The target is a protein annotated as Bacteriocin-protection, YdeI or OmpD-Associated, and the sequence used here may be a single domain of it.

Target sequence: MTKREISGGMVHELPEDLKKALIAHPEALETWEDITPLARNEWICWVESAKKIATRNKRINWGCESLSEGKRRPCCWPGCPHR

The binder is a helical minibinder of 94 residues.

Starting design: SKLSEEEEKRLERIQKSLEEVYLENKSKLSKTIREKFITLAQVIMDMLDDPEKGYQMLGEVKQISKEELEKMYEVVKDNKELREFFEELMKENQ

Backbone model:
């Protein structure tokens, strides 16, 4: 009943930490649901490709900031290799 | 190449300070300047996570114009370590 369904990516499922951050940032979530499954896959892959947990957490927070500004894809990233 | 321990600690402090200053001031900034802060923060994240990847992203920082860096500098200059960091960036982006 209180479970929220938030769209995932093309091949990557939405991880719980990113999901919680999107819920906490309504403007980021609005962009998230407006972009394509391919674009969401890029964000998820970017977050998951961090080597250190501290970097993963920073990517989540700055990703939400970027999404709130209307960015459709992570800055400066060559793209998900898993397609 | 790897970051020295001293460089890593400096970047960690810069990362934290940059986030704090940005969040305190973002409502007063233009969209373009907010995007440049976000870009810089992402490059620093990548330098700390994987320096080889971070160096590949330095081109994005070099595309920040001198005028844009000066506007960002005015926001951060009261923080000594950020001021010095931005002074280095402004010298390199000539």
């Amino acid at each position: 009943m209180t479970k929220r369904e938030i769209s995932g990516g093309m091949v990557h499922e939405l991880p719980e930490d990113l999901k919680k951050a999107l819920i906490a940032h309504p403007e980021a979530l609005e962009t998230w649901e407006d972009i394509t499954p391919l674009a969401r896959n890029e964000w998820i892959c970017w977050v998951e490709s961090a080597k250190k947990i501290a970097t993963r957490n920073k990517r989540i927070n700055w990703g939400c900031e970027s999404l709130s500004e209307g960015k459709r894809r992570p800055c400066c990233w060559p793209g998900c290799p898993h397609r | 190449s790897k970051l020295s321990e001293e460089e890593e600690k400096r970047l960690e402090r810069i990362q934290k300070s940059l986030e704090e200053v940005y969040l305190e001031n973002k409502s007063k900034l233009s969209k373009t300047i907010r995007e440049k802060f976000i870009t810089l923060a992402q490059v620093i994240m990548d330098m700390l996570d994987d320096p080889e990847k971070g160096y590949q992203m330095l081109g994005e920082v070099k595309q920040i114009s001198k005028e844009e860096l000066e506007k960002m500098y005015e926001v951060v200059k009261d923080n000594k370590e950020l001021r010095e960091f931005f002074e280095e960036l402004m010298k390199e982006n000539q």

The site on the target includes the helical residues Trp43, Trp46, Lys58, Arg59, Trp62, Glu65 and Glu69, along with loops carrying Lys51, Lys52, Lys71 and Pro74. It therefore presents both aromatic surface and charges of either sign. All structures and effects on binding described here are computational predictions, not measurements. Each design adds one substitution to the running best, which is initially the starting design.

## Design 1: Leu48Val

Binder Leu48, in helix 2, forms a backbone hydrogen bond with target Lys52. The predicted effect of Leu48Val on binding is detrimental. The variant cannot be placed on the target with confidence, and it is dropped. Valine has the same backbone groups, so the cause may be indirect: its shorter, β-branched side chain could support the helix less well.

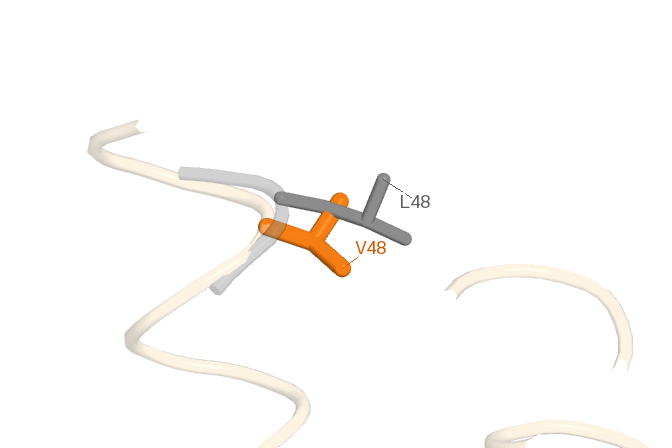
Leu48Val, with no target residue near enough to draw; close-ups show the old side chain in gray, the new one in orange and target residues in blue. These views use one predicted model apiece and draw its polar contacts as dashes; only those that persist from model to model count as bonds in the text.

## Design 2: Leu48Met

The same binder leucine, hydrogen-bonded through its backbone to target Lys52, becomes methionine. When Leu48Met is introduced into the running best, predicted binding is greatly weakened. No reliable binding arrangement emerges, and leucine stays. Methionine is hydrophobic and suits helices, which suggests that leucine's particular shape matters.

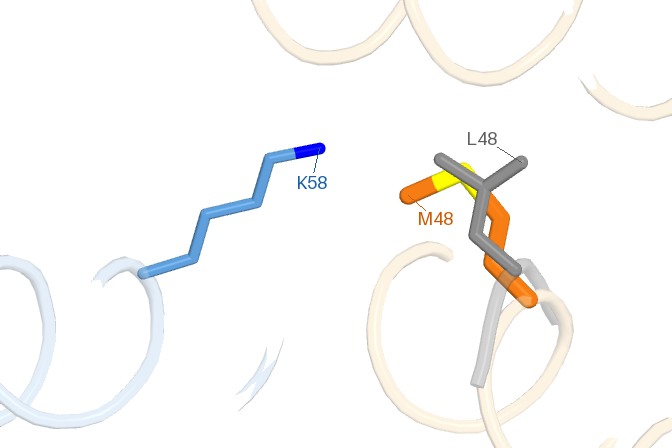
Leu48Met beside target Lys58.

## Design 3: Met45Glu

Binder Met45, in helix 2, lies against target Lys58, Arg59 and Trp62. For Met45Glu, the predicted outcome is a loss of affinity. The position of the binder becomes uncertain, so methionine is retained. Despite the positive charges nearby, this spot probably needs a nonpolar group against the tryptophan ring and the aliphatic stems of lysine and arginine.

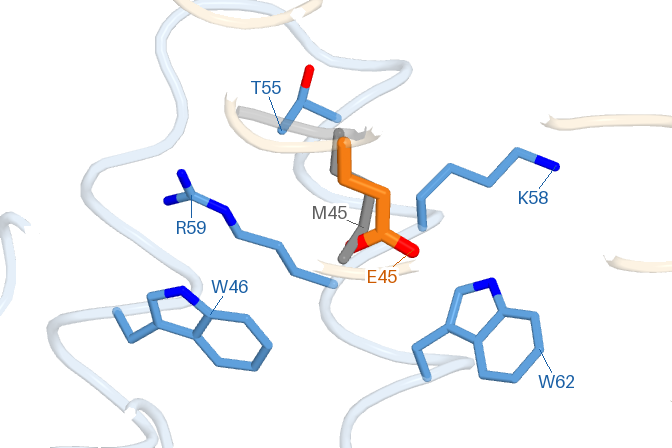
Met45Glu with target Trp46, Thr55, Lys58, Arg59 and Trp62.

## Design 4: Leu23Phe

Binder Leu23, in helix 1, has no consistent contact with the target. In the presence of Leu23Phe, modelled binding appears enhanced. The new ring rests on target Trp62 and Glu65, and binder Glu19 gains a hydrogen bond to target Asn61. The larger side chain likely reaches surface that leucine leaves uncovered. This design becomes the running best.

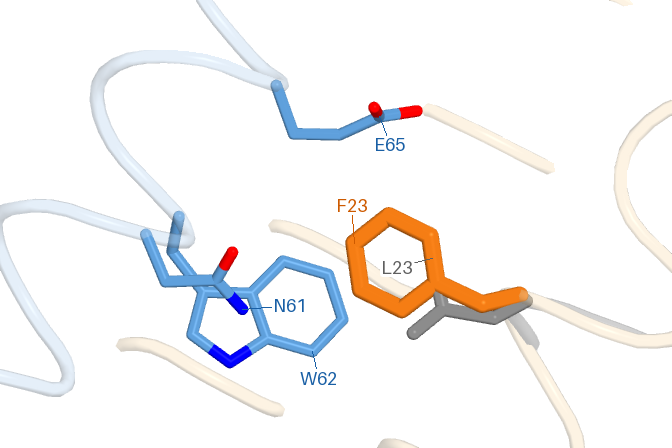
Leu23Phe with target Asn61, Trp62 and Glu65.

## Design 5: Gln15Glu

Binder Gln15, in helix 1, sits against target Lys58. Gln15Glu is predicted to be unfavorable for binding. The glutamate keeps that contact while adding a salt bridge to Lys58 and a hydrogen bond to target Trp62, so the contacts do not explain the result. Glutamine is retained.

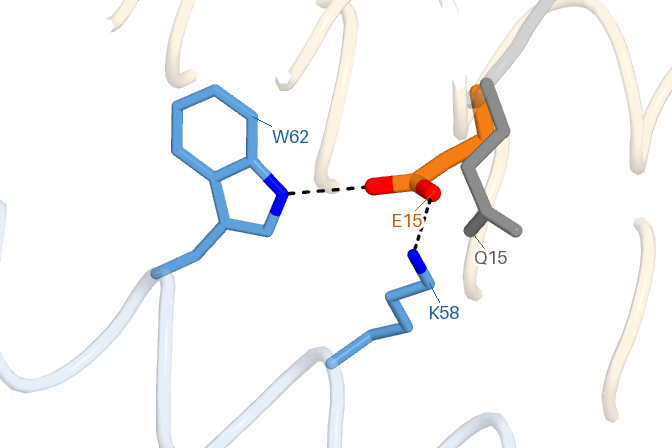
Gln15Glu with target Lys58 and Trp62.

## Design 6: Ala41Asn

Binder Ala41, in helix 2, touches target Trp62. The computed effect of Ala41Asn on binding is strongly detrimental. Asparagine still meets Trp62, and helix 2 picks up other contacts, but binder Gln15 and Glu19 lose their hold on target Lys58, and Glu19 loses its bond to Asn61. A larger, polar group here may nudge helix 1 out of position. Alanine stays.

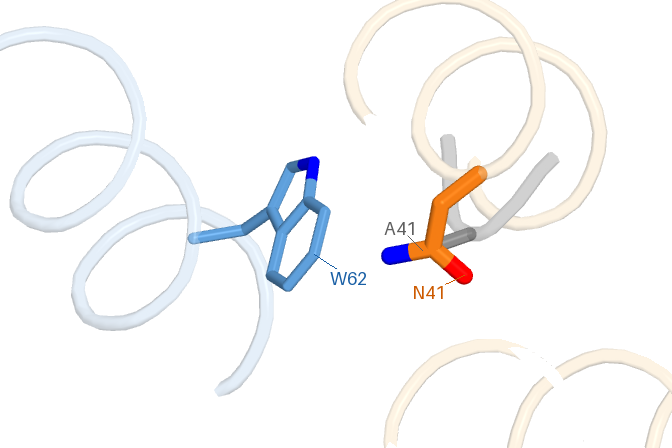
Ala41Asn against target Trp62.

## Design 7: Ile38Glu

Binder Ile38, in helix 2, contacts target Trp62 and Glu65. With Ile38Glu in the running best, predicted binding is much weaker. The glutamate trades those contacts for a salt bridge to target Lys71, and the binder shifts. Binder Glu19 leaves target Lys58 and approaches the like-charged Glu65, while binder Tyr22 loses Glu65. The new ion pair apparently cannot replace nonpolar packing, and the substitution is discarded.

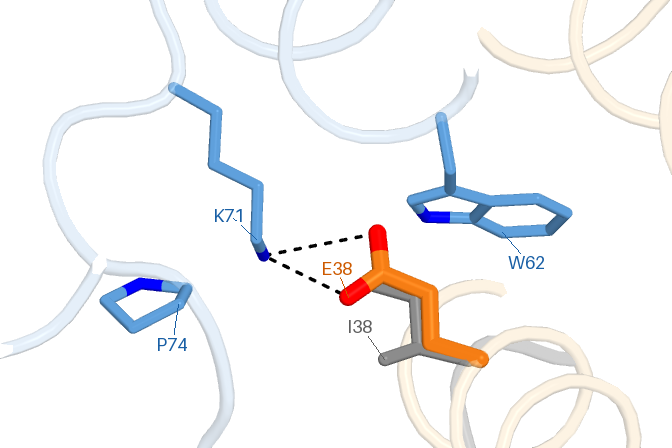
Ile38Glu with target Trp62, Lys71 and Pro74, the old binder overlaid on the new pose.

## Design 8: Leu48Lys

Binder Leu48, with its backbone hydrogen bond to target Lys52, is replaced by a long, positively charged residue. For Leu48Lys, the prediction is a large loss of affinity. The model finds no dependable placement, and leucine is kept. Together with the valine and methionine results, this suggests that leucine helps shape this end of helix 2, although the contacts do not show how.

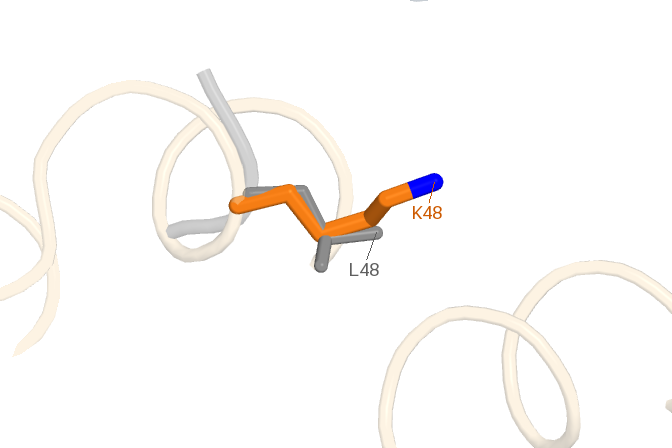
Leu48Lys overlaid on the earlier design's pose, with no target residue near enough to draw.

## Design 9: Lys53Val

Binder Lys53, in helix 3, makes no lasting contact with the target. In the presence of Lys53Val, predicted binding appears essentially unaffected. Valine does not engage the target either, so the position probably contributes little to the interface. The running best keeps its lysine.

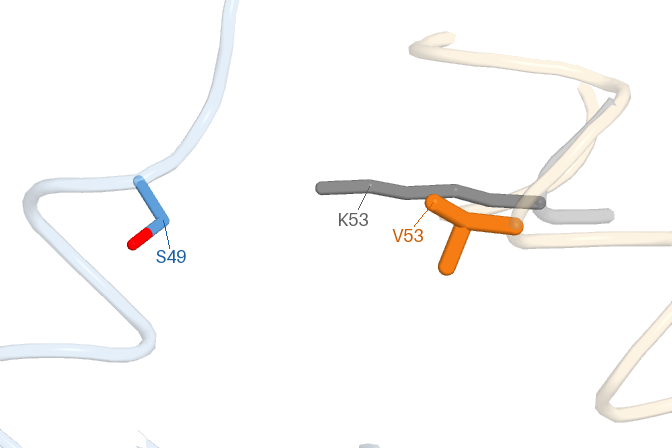
Lys53Val near target Ser49.

## Design 10: Asp50His

Binder Asp50, in the loop after helix 2, lies against target Lys51 and forms a salt bridge with it. Asp50His is computed to be unfavorable for binding. Histidine finds no stable partner, and the salt bridge from binder Glu8 to target Lys52 also disappears, although binder Gln42 gains contact with target Trp77. The negative charge likely helps secure the target's lysine-bearing loop. Aspartate is retained.

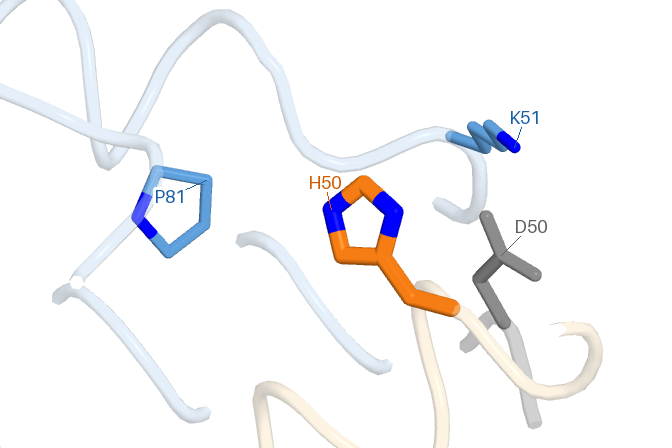
Asp50His with target Lys51 and Pro81.

## Design 11: Ile38Phe

Binder Ile38, which contacts target Trp62 and Glu65, is exchanged for an aromatic residue. The predicted effect of Ile38Phe on binding is favorable. The ring contacts target Trp43, Trp46, Trp62, Ser66, Lys71 and Pro74, and seems to fill a tryptophan-lined pocket that isoleucine only borders.

Elsewhere, binder Phe23 reaches target Asn61 and binder Lys26 gains a salt bridge to target Glu69. Binder Tyr22 and Lys31 give up hydrogen bonds to target Glu65 and the Glu69 backbone, respectively. This design, carrying Leu23Phe + Ile38Phe, becomes the running best.

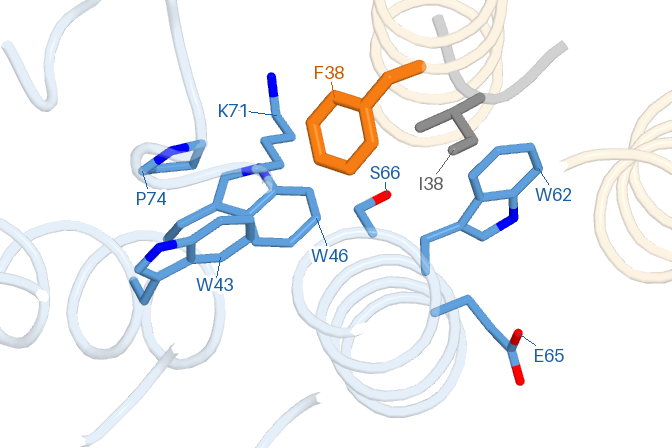
Ile38Phe among target Trp43, Trp46, Trp62, Glu65, Ser66, Lys71 and Pro74.

## Design 12: Phe38Val

Binder Phe38 sits among target Trp43, Trp46, Trp62, Ser66, Lys71 and Pro74. When Phe38Val is introduced, modelled binding is greatly weakened. Valine reaches only Trp62, and binder Phe23 and Lys26 lose some packing, although binder Tyr22 regains target Glu65. Nonpolar character is evidently insufficient without the size to fill the pocket. Phenylalanine stays.

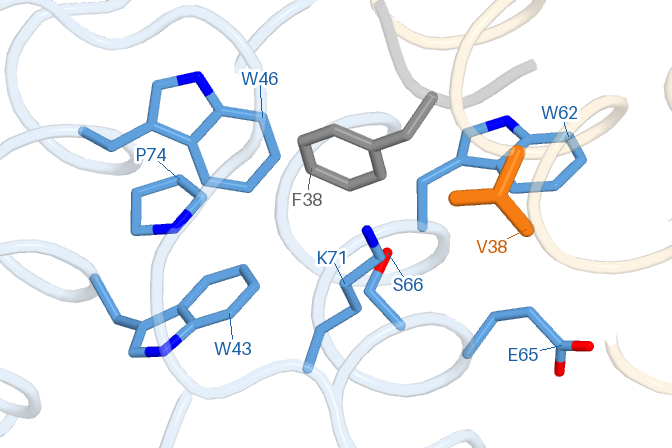
Phe38Val with target Trp43, Trp46, Trp62, Glu65, Ser66, Lys71 and Pro74.

## Design 13: Tyr22Thr

Binder Tyr22, in helix 1, rests on target Trp62. For Tyr22Thr, the predicted outcome is a substantial loss of affinity. Threonine makes no steady contact, and binder Lys26 loses its salt bridge to target Glu65. New contacts from binder Gln15, Phe23 and Gln42 do not compensate. The tyrosine ring probably helps enclose Trp62 and position helix 1, and it is kept.

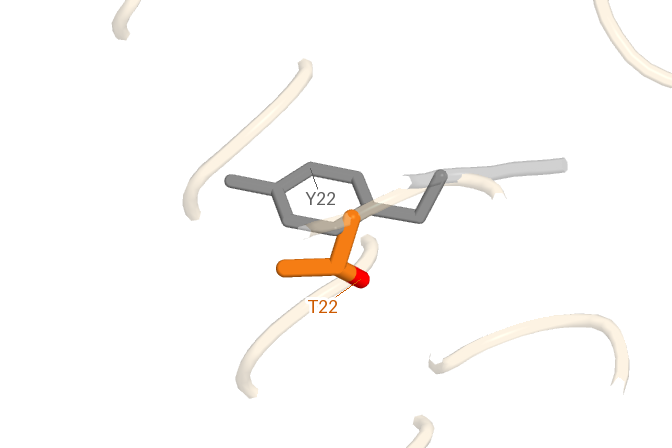
Tyr22Thr, with the old binder overlaid on the new pose and no target residue near enough to draw.

## Design 14: Phe38Thr

Binder Phe38, in the pocket lined by target Trp43, Trp46 and Trp62, is replaced by a small polar residue. In the presence of Phe38Thr, predicted binding appears sharply diminished. Like valine, threonine touches only Trp62, and binder Lys26 loses its salt bridge to target Glu69. The similar results for these similarly shaped residues point to lost bulk as the main cause. Phenylalanine is retained.

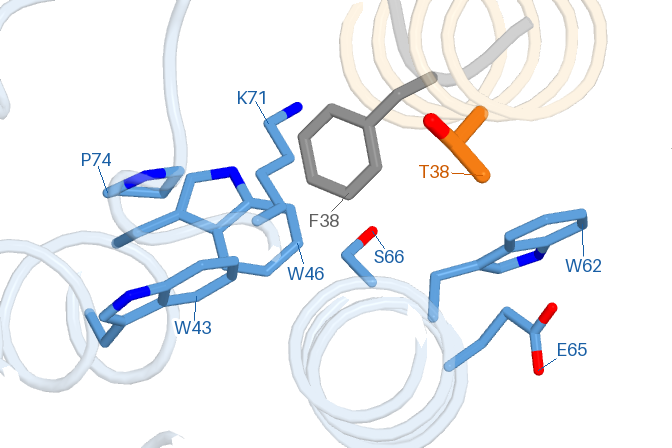
Phe38Thr with target Trp43, Trp46, Trp62, Glu65, Ser66, Lys71 and Pro74.

## Design 15: Glu8Arg

Binder Glu8, in helix 1, forms a salt bridge with target Lys52. Glu8Arg is predicted to be strongly unfavorable for binding. Arginine has no consistent target contact, and farther along the helix, Phe23 and Lys26 lose packing against target Asn61 and Glu65, respectively. Reversing the charge likely turns attraction to Lys52 into repulsion. Glutamate stays.

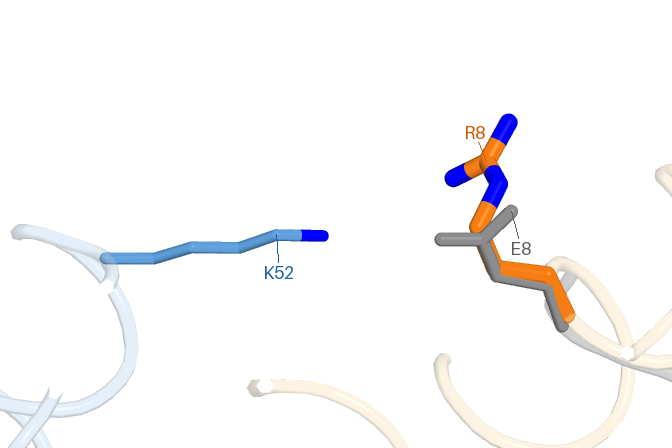
Glu8Arg near target Lys52.

## Design 16: Glu35Lys

Binder Glu35, in helix 2, forms a salt bridge with target Lys71. The computed effect of Glu35Lys on binding is strongly detrimental. The lysine finds no partner, binder Lys26 loses target Glu69, and binder Phe23 loses target Asn61, although binder Tyr22 regains target Glu65. Target Lys71 also borders binder Phe38, so an acidic partner may steady that edge of the pocket. The running best is unchanged.

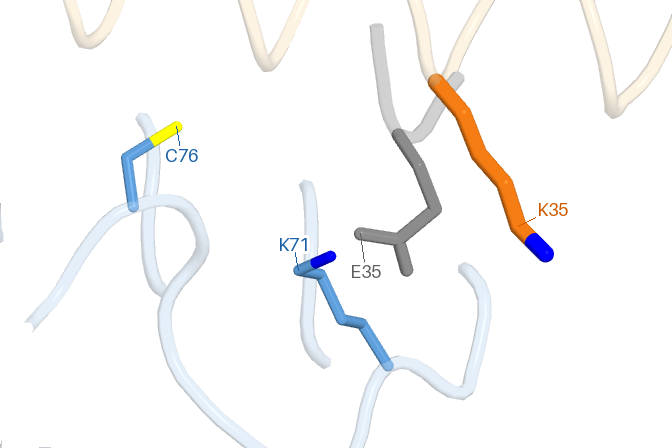
Glu35Lys with target Lys71 and Cys76.

## Overall best design

The overall best is design 11, the starting design with Leu23Phe + Ile38Phe. Its interface is modelled with confidence, and it is predicted to bind far better than the start.

Final design: SKLSEEEEKRLERIQKSLEEVYFENKSKLSKTIREKFFTLAQVIMDMLDDPEKGYQMLGEVKQISKEELEKMYEVVKDNKELREFFEELMKENQ

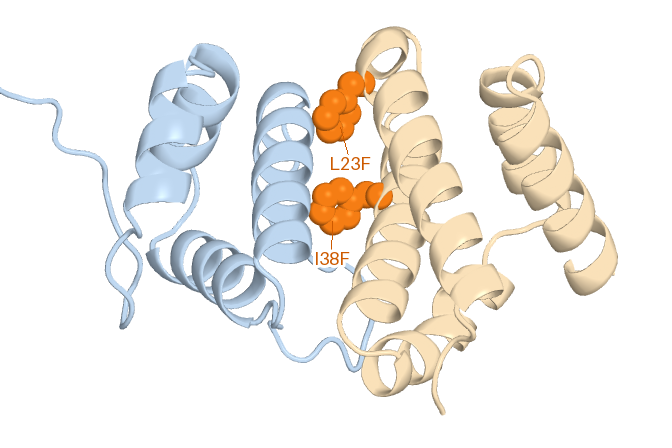
The final complex, with the target in pale blue, the binder in pale orange and the side chains that differ from the start as orange spheres.

## What the target wants from a binder

The predictions favor close, largely aromatic packing around target Trp62. Binder position 38 does best with phenylalanine, which reaches into the pocket by target Trp43 and Trp46. Binder Phe23, Tyr22, the nonpolar Met45 and the small Ala41 complete the enclosure of Trp62. Leucine is preferred at binder position 48, possibly for structural reasons, whereas position 53 accepts lysine or valine.

Around this core, the predictions favor acidic residues at binder positions 8, 35 and 50, facing target Lys52, Lys71 and Lys51. Binder Glu19, Lys26, Asp46 and Asp49 also make polar contacts, but no substitution tests their importance.

The changes to avoid are shrinking the aromatic residues at binder positions 22 and 38, placing charge at 38 or 45, putting a larger polar residue at 41, and removing or reversing the acidic charges at 8, 35 and 50. An added salt bridge is not sufficient in itself: glutamate at binder position 15 or 38 forms one, yet predicted binding falls in both cases.